Student: The target is nucleoside triphosphate pyrophosphatase from the Parcubacteria group: MKIVLGSSSKQRKDIFMAMGYAFEVISSDIDERSIRRSGPKELALALAMAKSDSLCKRLQGSCILITADTVVTWDGTLREKPVDAKEARFFLETASEHPSFVYSAVVVTNTETKKRAGGVDEARVFFLKIPEENIENLIRRADVFGFAGGFAIEDPLIAPYVASVKGERGTIMGLPQELTEKLIAEVSE

The starting minibinder is: MKIVSAKYKSKEGYEILVEDKGDYYILYQIYDGLKFKVDDFTEESLEEYLKEYYLDFYLYLKKRQ

This is the structural model for those sequences.
């Protein structure tokens, strides 16, 4: 049965390829702002579920569909993709003051059997102070506007300032490896 | 606090379910009438999560003790 990754994220594609899967890519277009949850784990899971629902309406034939969503909190506050340079700068300037909690949800759907499984994995990133020059360069490149919390830990301008990580790096980058493999097995029976 | 299995309906209209499994707890989110596992918790980590994000549910559970 073919495997479909329901994400255009380069990070998620790279992780899933490194896990040894052959897959096709499709992206969803849902109104994420219409989905609200108090808890970040519930939010990430609900968004990944909504992406699955949307893609299942478009997909033809039987497949194993993987959808995901990543939510970042900082001192209990949601940090979405920054909307402008001012917000991106604020996120990066303050990153060292508290850990960033990263919650990545994965939903796996077997479109033939209709079996669906989901879960959420948590990781934490502890930053050192990121130099102002690096922050301005990151903003100038504009990549930061695509990441919850404004960061990608593998970026050469950020990586030296990652003091430690608790949990899987894949979770921080958007696709928890252990959880994803478990959920694929669960729906494949 | 000893948390017993309970369901909570948020002000936003979604439901979560805490199940006591003896050694640990499972938090589920109800989506389209089906329960989906969010995470496993110790008692302590569940209290911390509920206090942070579902304070009214936490206080309700505490009051019932």
């Amino acid at each position: 049965m073919k495997i479909v990754l329901g994400s255009s994220s380069k990070q998620r594609k790279d992780i899933f390829m490194a896990m040894g899967y052959a897959f096709e890519v499709i992206s969803s277009d849902i109104d994420e702002r219409s989905i609200r949850r108090s808890g970040p784990k519930e939010l990430a899971l609900a968004l990944a579920m909504a992406k699955s629902d949307s893609l299942c309406k478009r997909l033809q034939g039987s497949c194993i569909l993987i959808t995901a969503d990543t939510v970042v909190t900082w001192d209990g506050t949601l940090r979405e993709k920054p909307v402008d340079a001012k917000e991106a700068r604020f996120f990066l300037e303050t990153a060292s003051e508290h850990p960033s909690f990263v919650y990545s949800a994965v939903v796996v759907t077997n479109t033939e059997t209709k079996k669906r499984a989901g879960g959420v994995d948590e990781a934490r990133v502890f930053f050192l102070k990121i130099p102002e020059e690096n922050i301005e360069n990151l903003i100038r490149r504009a990549d930061v506007f695509g990441f919850a919390g404004g960061f990608a830990i593998e970026d050469p301008l950020i990586a030296p300032y990652v003091a430690s990580v608790k949990g899987e790096r894949g979770t921080i980058m958007g696709l928890p490896q252990e959880l994803t493999e478990k959920l694929i097995a669960e729906v494949s029976e | 606090m000893k948390i017993v299995s309970a369901k909570y309906k948020s002000k936003e209209g979604y439901e979560i379910l805490v199940e006591d499994k003896g050694d640990y707890y499972i938090l589920y989110q109800i989506y389209d009438g089906l329960k989906f596992k969010v995470d496993d918790f110790t008692e302590e980590s569940l209290e911390e999560y509920l206090k942070e994000y579902y304070l009214d549910f936490y206080l309700y559970l505490k009051k019932r003790q």

All structures and binding outcomes here are computed, not measured.

In the binder, Asp32 sits near the target's like-charged Asp53. If we make p.Asp32Arg, do we lose predicted affinity?

Tutor: No, it is roughly kept. Arg32 forms a salt bridge with that aspartate, but without a clear benefit, so the starting design remains our template.

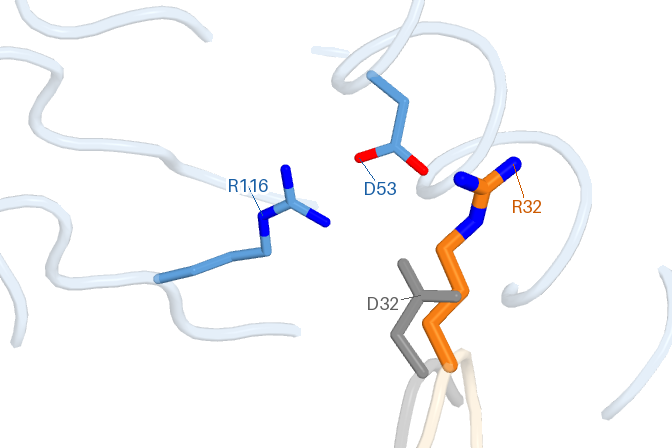
The p.Asp32Arg change beside target Asp53 and Arg116, with the old side chain gray, the new one orange and target residues blue. Throughout, dashed lines are the polar contacts of just the one model drawn; the description keeps to bonds found in a majority of the models.

Student: Would p.Leu27Lys + p.Asp32Ser + p.Tyr49Gln be preferred over the template? Binder Leu27 grazes target Glu42, while binder Tyr49 lies against target Pro40, Lys41 and Glu42, hydrogen bonding to the last two.

Tutor: No, the template is predicted to bind far better. The candidate has no reliable docking position. Losing the well-connected tyrosine is a plausible cause, though the three changes cannot be separated.

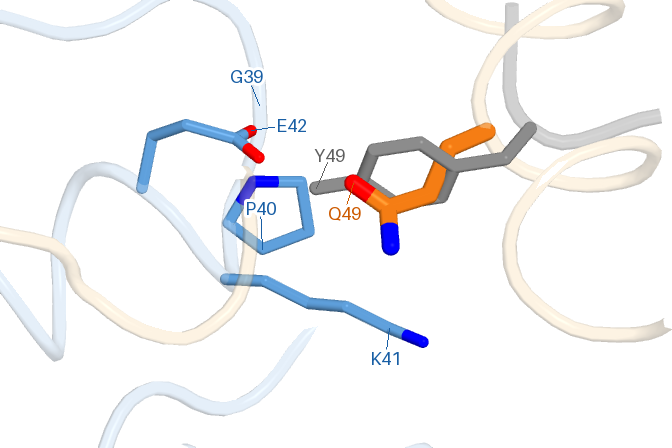
The p.Tyr49Gln change, overlaid on the template's pose, near target Pro40, Lys41 and Glu42.

Student: Binder Lys37 only brushes target Leu45, Gly118 and Gly119. Does p.Lys37Ala enhance modelled binding?

Tutor: No, it greatly reduces it. Alanine keeps those faint contacts, and binder Phe36 leaves target Arg116, but the contacts don't explain so large a drop.

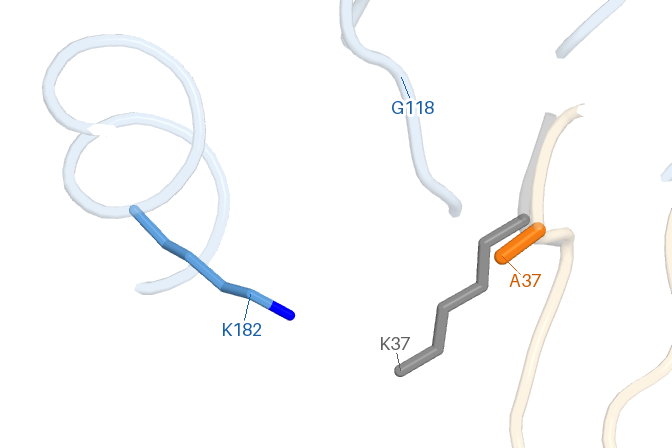
The p.Lys37Ala change near target Gly118 and Lys182.

Student: Binder Gln29 hydrogen bonds to target Arg37 and the backbone of Glu42. Is p.Gln29Met expected to enhance or reduce affinity?

Tutor: It is expected to enhance it, and becomes the template. Methionine gives up those bonds and nestles against Glu42, Leu45 and Ala46 on a target helix. This partly nonpolar patch probably suits a flexible, greasy side chain.

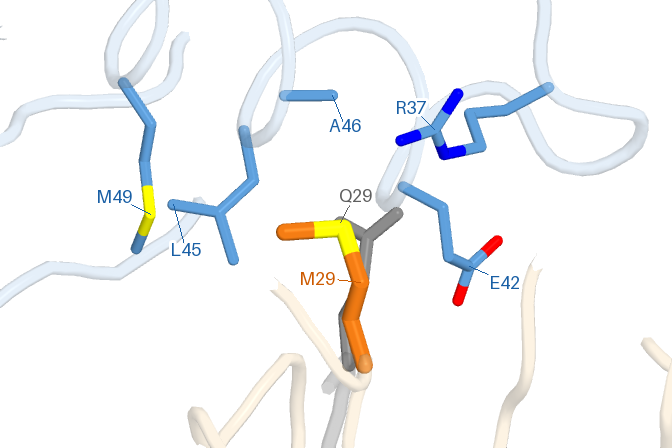
The p.Gln29Met change among target Arg37, Glu42, Leu45 and Ala46.

Student: If we make p.Leu27Val + p.Asp39Asn + p.Tyr53His, do we lose predicted affinity? Besides Leu27's light contact, binder Asp39 pairs with target Lys41, and binder Tyr53 covers target Ser38, Gly39, Pro40 and Gly76.

Tutor: Yes, it falls steeply, and no convincing pose emerges. Removing a salt bridge and shrinking an aromatic ring could both contribute.

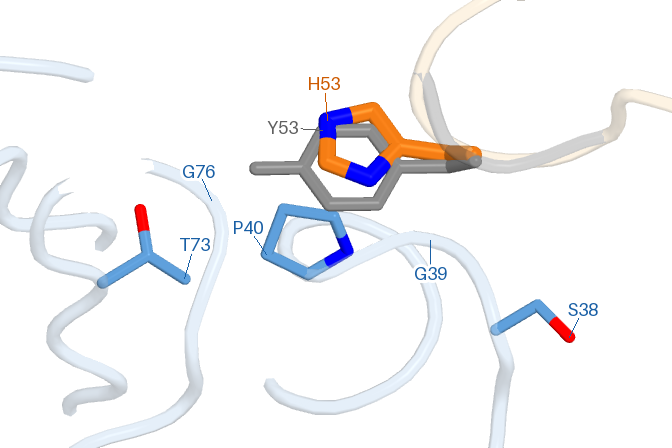
The p.Tyr53His change near target Ser38, Gly39, Pro40 and Gly76.

Student: Would p.Met29Phe be preferred at that patch of target Glu42, Leu45 and Ala46?

Tutor: No, the template is predicted to bind much better. Phenylalanine keeps those neighbors and adds target Arg37, while binder Tyr31 loses a hydrogen bond to target Ala50's backbone. The rigid ring may fit poorly where methionine can bend.

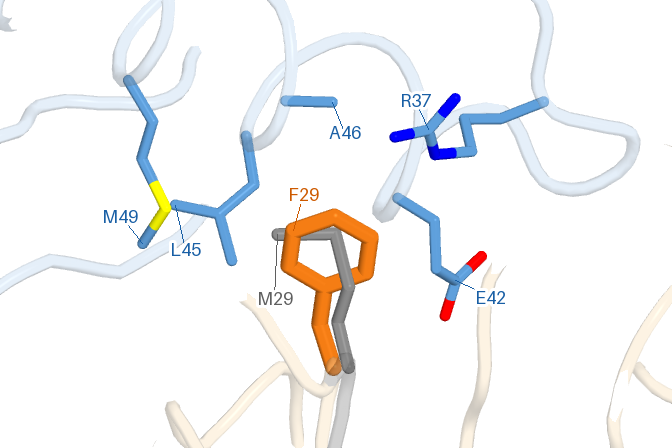
The p.Met29Phe change among target Arg37, Glu42, Leu45 and Ala46.

Student: Binder Phe41 rests on target Lys41. Does p.Phe41Tyr enhance modelled binding?

Tutor: Yes, and it joins the template. Tyrosine hydrogen bonds to that lysine. The added hydroxyl likely explains the gain, which comes even though binder Asp39 now approaches the like-charged target Glu122.

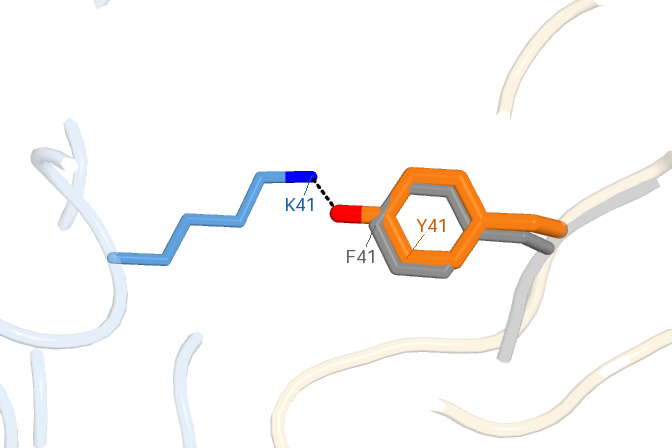
The p.Phe41Tyr change beside target Lys41.

Student: What is expected of p.Tyr14His + p.Ile16Leu + p.Lys62Leu? Binder Tyr14 leans on target Arg37 and hydrogen bonds to Ser38's backbone. Binder Ile16 hardly reaches target Glu42, and binder Lys62 has no lasting contact.

Tutor: The set is expected to enhance affinity, so all three enter the template. His14 stays against target Arg37 and hydrogen bonds to it instead, Leu16 settles onto target Glu42, and Leu62 remains out of contact. Either new interaction could help, but no single change can take the credit.

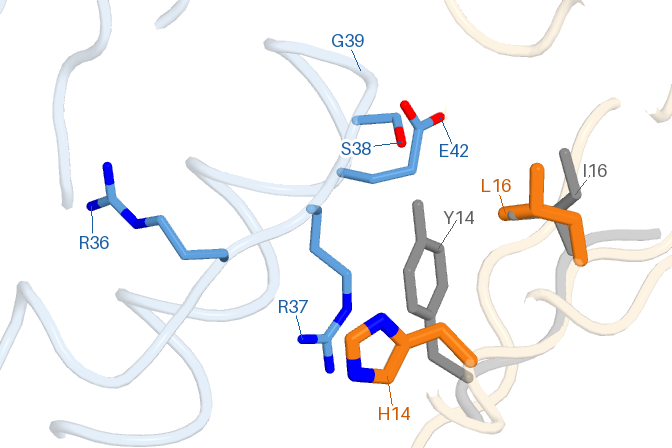
The p.Tyr14His + p.Ile16Leu changes near target Arg37, Ser38 and Glu42.

Student: Binder Tyr53 lies across the target's Ser38 to Pro40. If we make p.Tyr53Arg, do we lose predicted affinity?

Tutor: Yes, a great deal. Arginine keeps those contacts and hydrogen bonds to target Gly76's backbone. However, binder Tyr49 loses its bond to target Lys41's backbone, and binder Asp32 its salt bridge with target Arg116. A broad ring probably seats this region better.

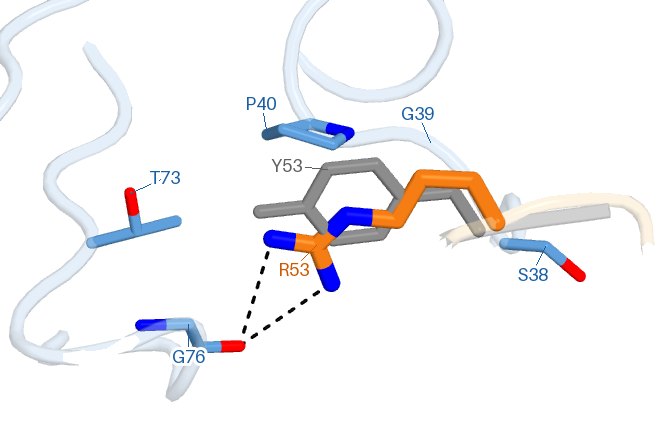
The p.Tyr53Arg change near target Ser38, Gly39, Pro40 and Gly76.

Student: Binder Glu52 just skims target Gly76. Would p.Glu52Lys be preferred?

Tutor: No, neither is predicted to bind better, so the template stands. Lysine lies more closely against that glycine, but charge seems to matter little here.

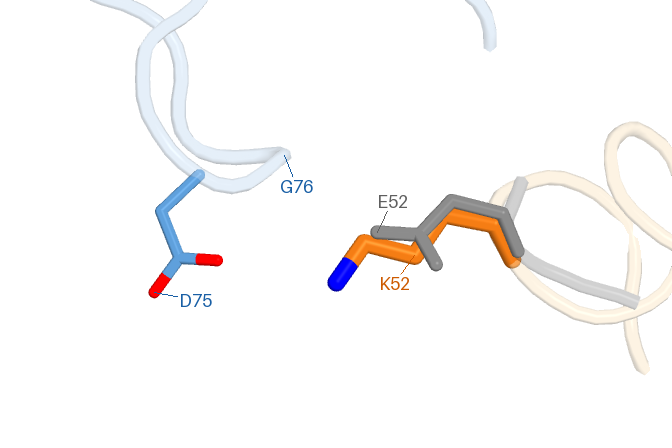
The p.Glu52Lys change near target Asp75 and Gly76.

Student: Binder Phe36 contacts target Met49 and Arg116. Does p.Phe36Ile enhance modelled binding?

Tutor: No, it is essentially unaltered, and we keep phenylalanine. Isoleucine touches target Leu45, Met49 and Gly118, while binder Asp32 loses its bridge to target Arg116. Either hydrophobic shape apparently serves.

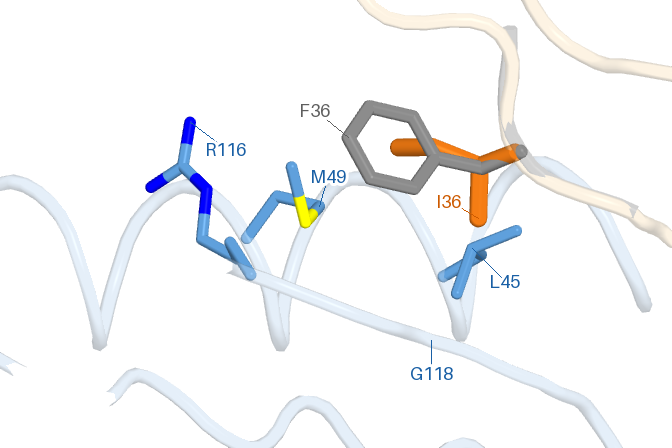
The p.Phe36Ile change among target Leu45, Met49, Arg116 and Gly118.

Student: Is p.Tyr41Phe + p.Tyr49Trp + p.Tyr54Phe expected to enhance or reduce affinity? Binder Tyr41 hydrogen bonds to target Lys41, Tyr49 to target Lys41 and Glu42, and Tyr54 to target Gly39 and Glu42.

Tutor: It is expected to reduce it sharply, with no dependable pose. All three positions stay aromatic but lose their hydroxyls, suggesting that rings alone are insufficient. Tryptophan's bulk may also interfere.

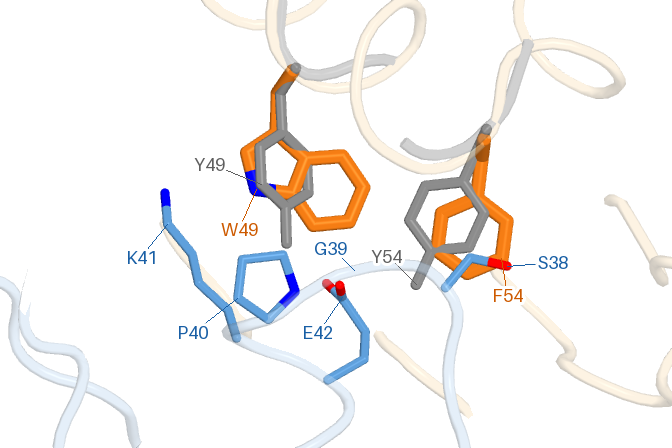
The p.Tyr49Trp + p.Tyr54Phe changes, overlaid on the template's pose, near target Ser38 to Glu42.

Student: Binder Tyr31 rests on target Met49 and hydrogen bonds to target Asp53. If we make p.Tyr31Phe, do we lose predicted affinity?

Tutor: Yes, it falls. The ring still meets the methionine, but the hydrogen bond is gone, so the hydroxyl probably matters.

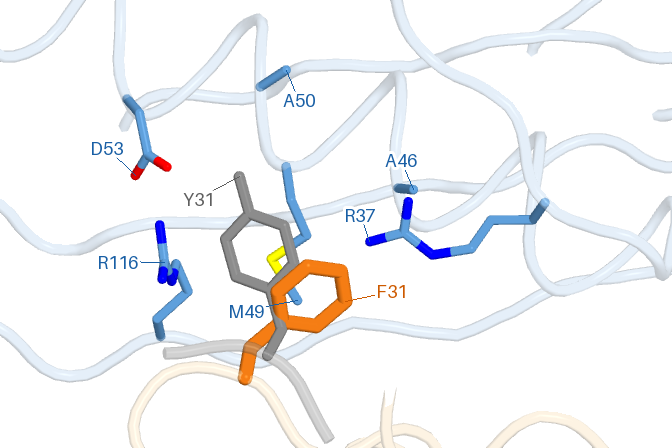
The p.Tyr31Phe change beside target Met49 and Asp53.

Student: Would p.Tyr49Arg + p.Glu52Ala + p.Tyr54Arg be preferred? Those two binder tyrosines together cover target Ser38 to Glu42, while Glu52 skims target Gly76.

Tutor: No, the template is predicted to bind far better. Arg49 pairs with target Glu122 but sits near the positive target Lys41. Ala52 and Arg54 make no stable contact, and binder Tyr41 loses its hydrogen bond. One new salt bridge seemingly cannot replace the tyrosine network.

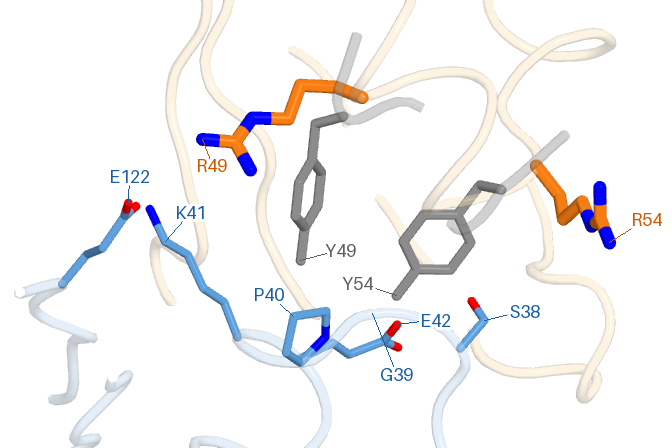
The p.Tyr49Arg + p.Tyr54Arg changes near target Ser38 to Glu42 and Glu122.

Student: Binder Leu27 scarcely touches target Glu42. Does p.Leu27Ile enhance modelled binding?

Tutor: No, it is about the same, and leucine stays. Isoleucine is just as marginal a contact, which likely explains the tie.

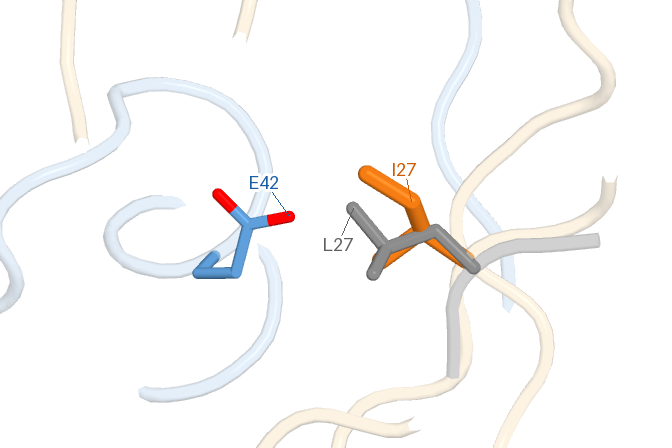
The p.Leu27Ile change near target Glu42.

Student: Which design comes out best overall?

Tutor: The one carrying p.Tyr14His + p.Ile16Leu + p.Gln29Met + p.Phe41Tyr + p.Lys62Leu. It has a confidently modelled interface and is predicted to bind far better than the start: MKIVSAKYKSKEGHELLVEDKGDYYILYMIYDGLKFKVDDYTEESLEEYLKEYYLDFYLYLLKRQ

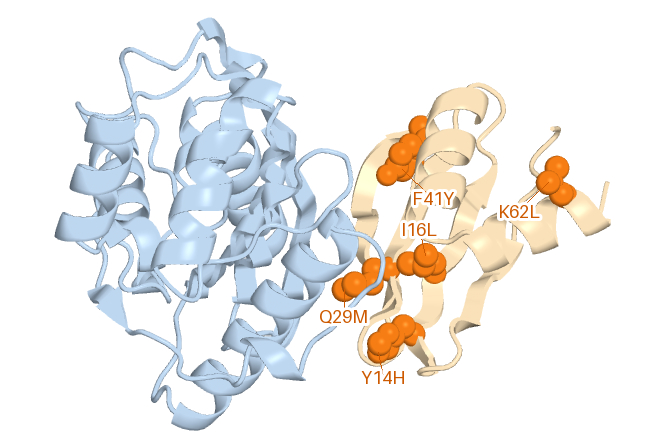
The final complex, with the target pale blue, the binder pale orange and the changed side chains as orange spheres.

Student: What does this target want from a binder?

Tutor: The predictions favor tyrosines at binder positions 49, 53 and 54, covering the target's Ser38 to Glu42, although 49 and 54 were only changed in combinations. They also favor tyrosine hydroxyls at binder positions 31 and 41, reaching target Asp53 and Lys41 respectively, and flexible methionine at binder position 29 against target Leu45 and Ala46. The binder's His14, Leu16 and Leu62 are supported only as a group.

On the binder, position 36 accepts phenylalanine or isoleucine, 27 accepts leucine or isoleucine, and 32 and 52 tolerate charge reversal. The predictions argue against phenylalanine at 29 or 31, alanine at 37, and trading the tyrosines over the target loop for arginines, even when that adds a polar contact.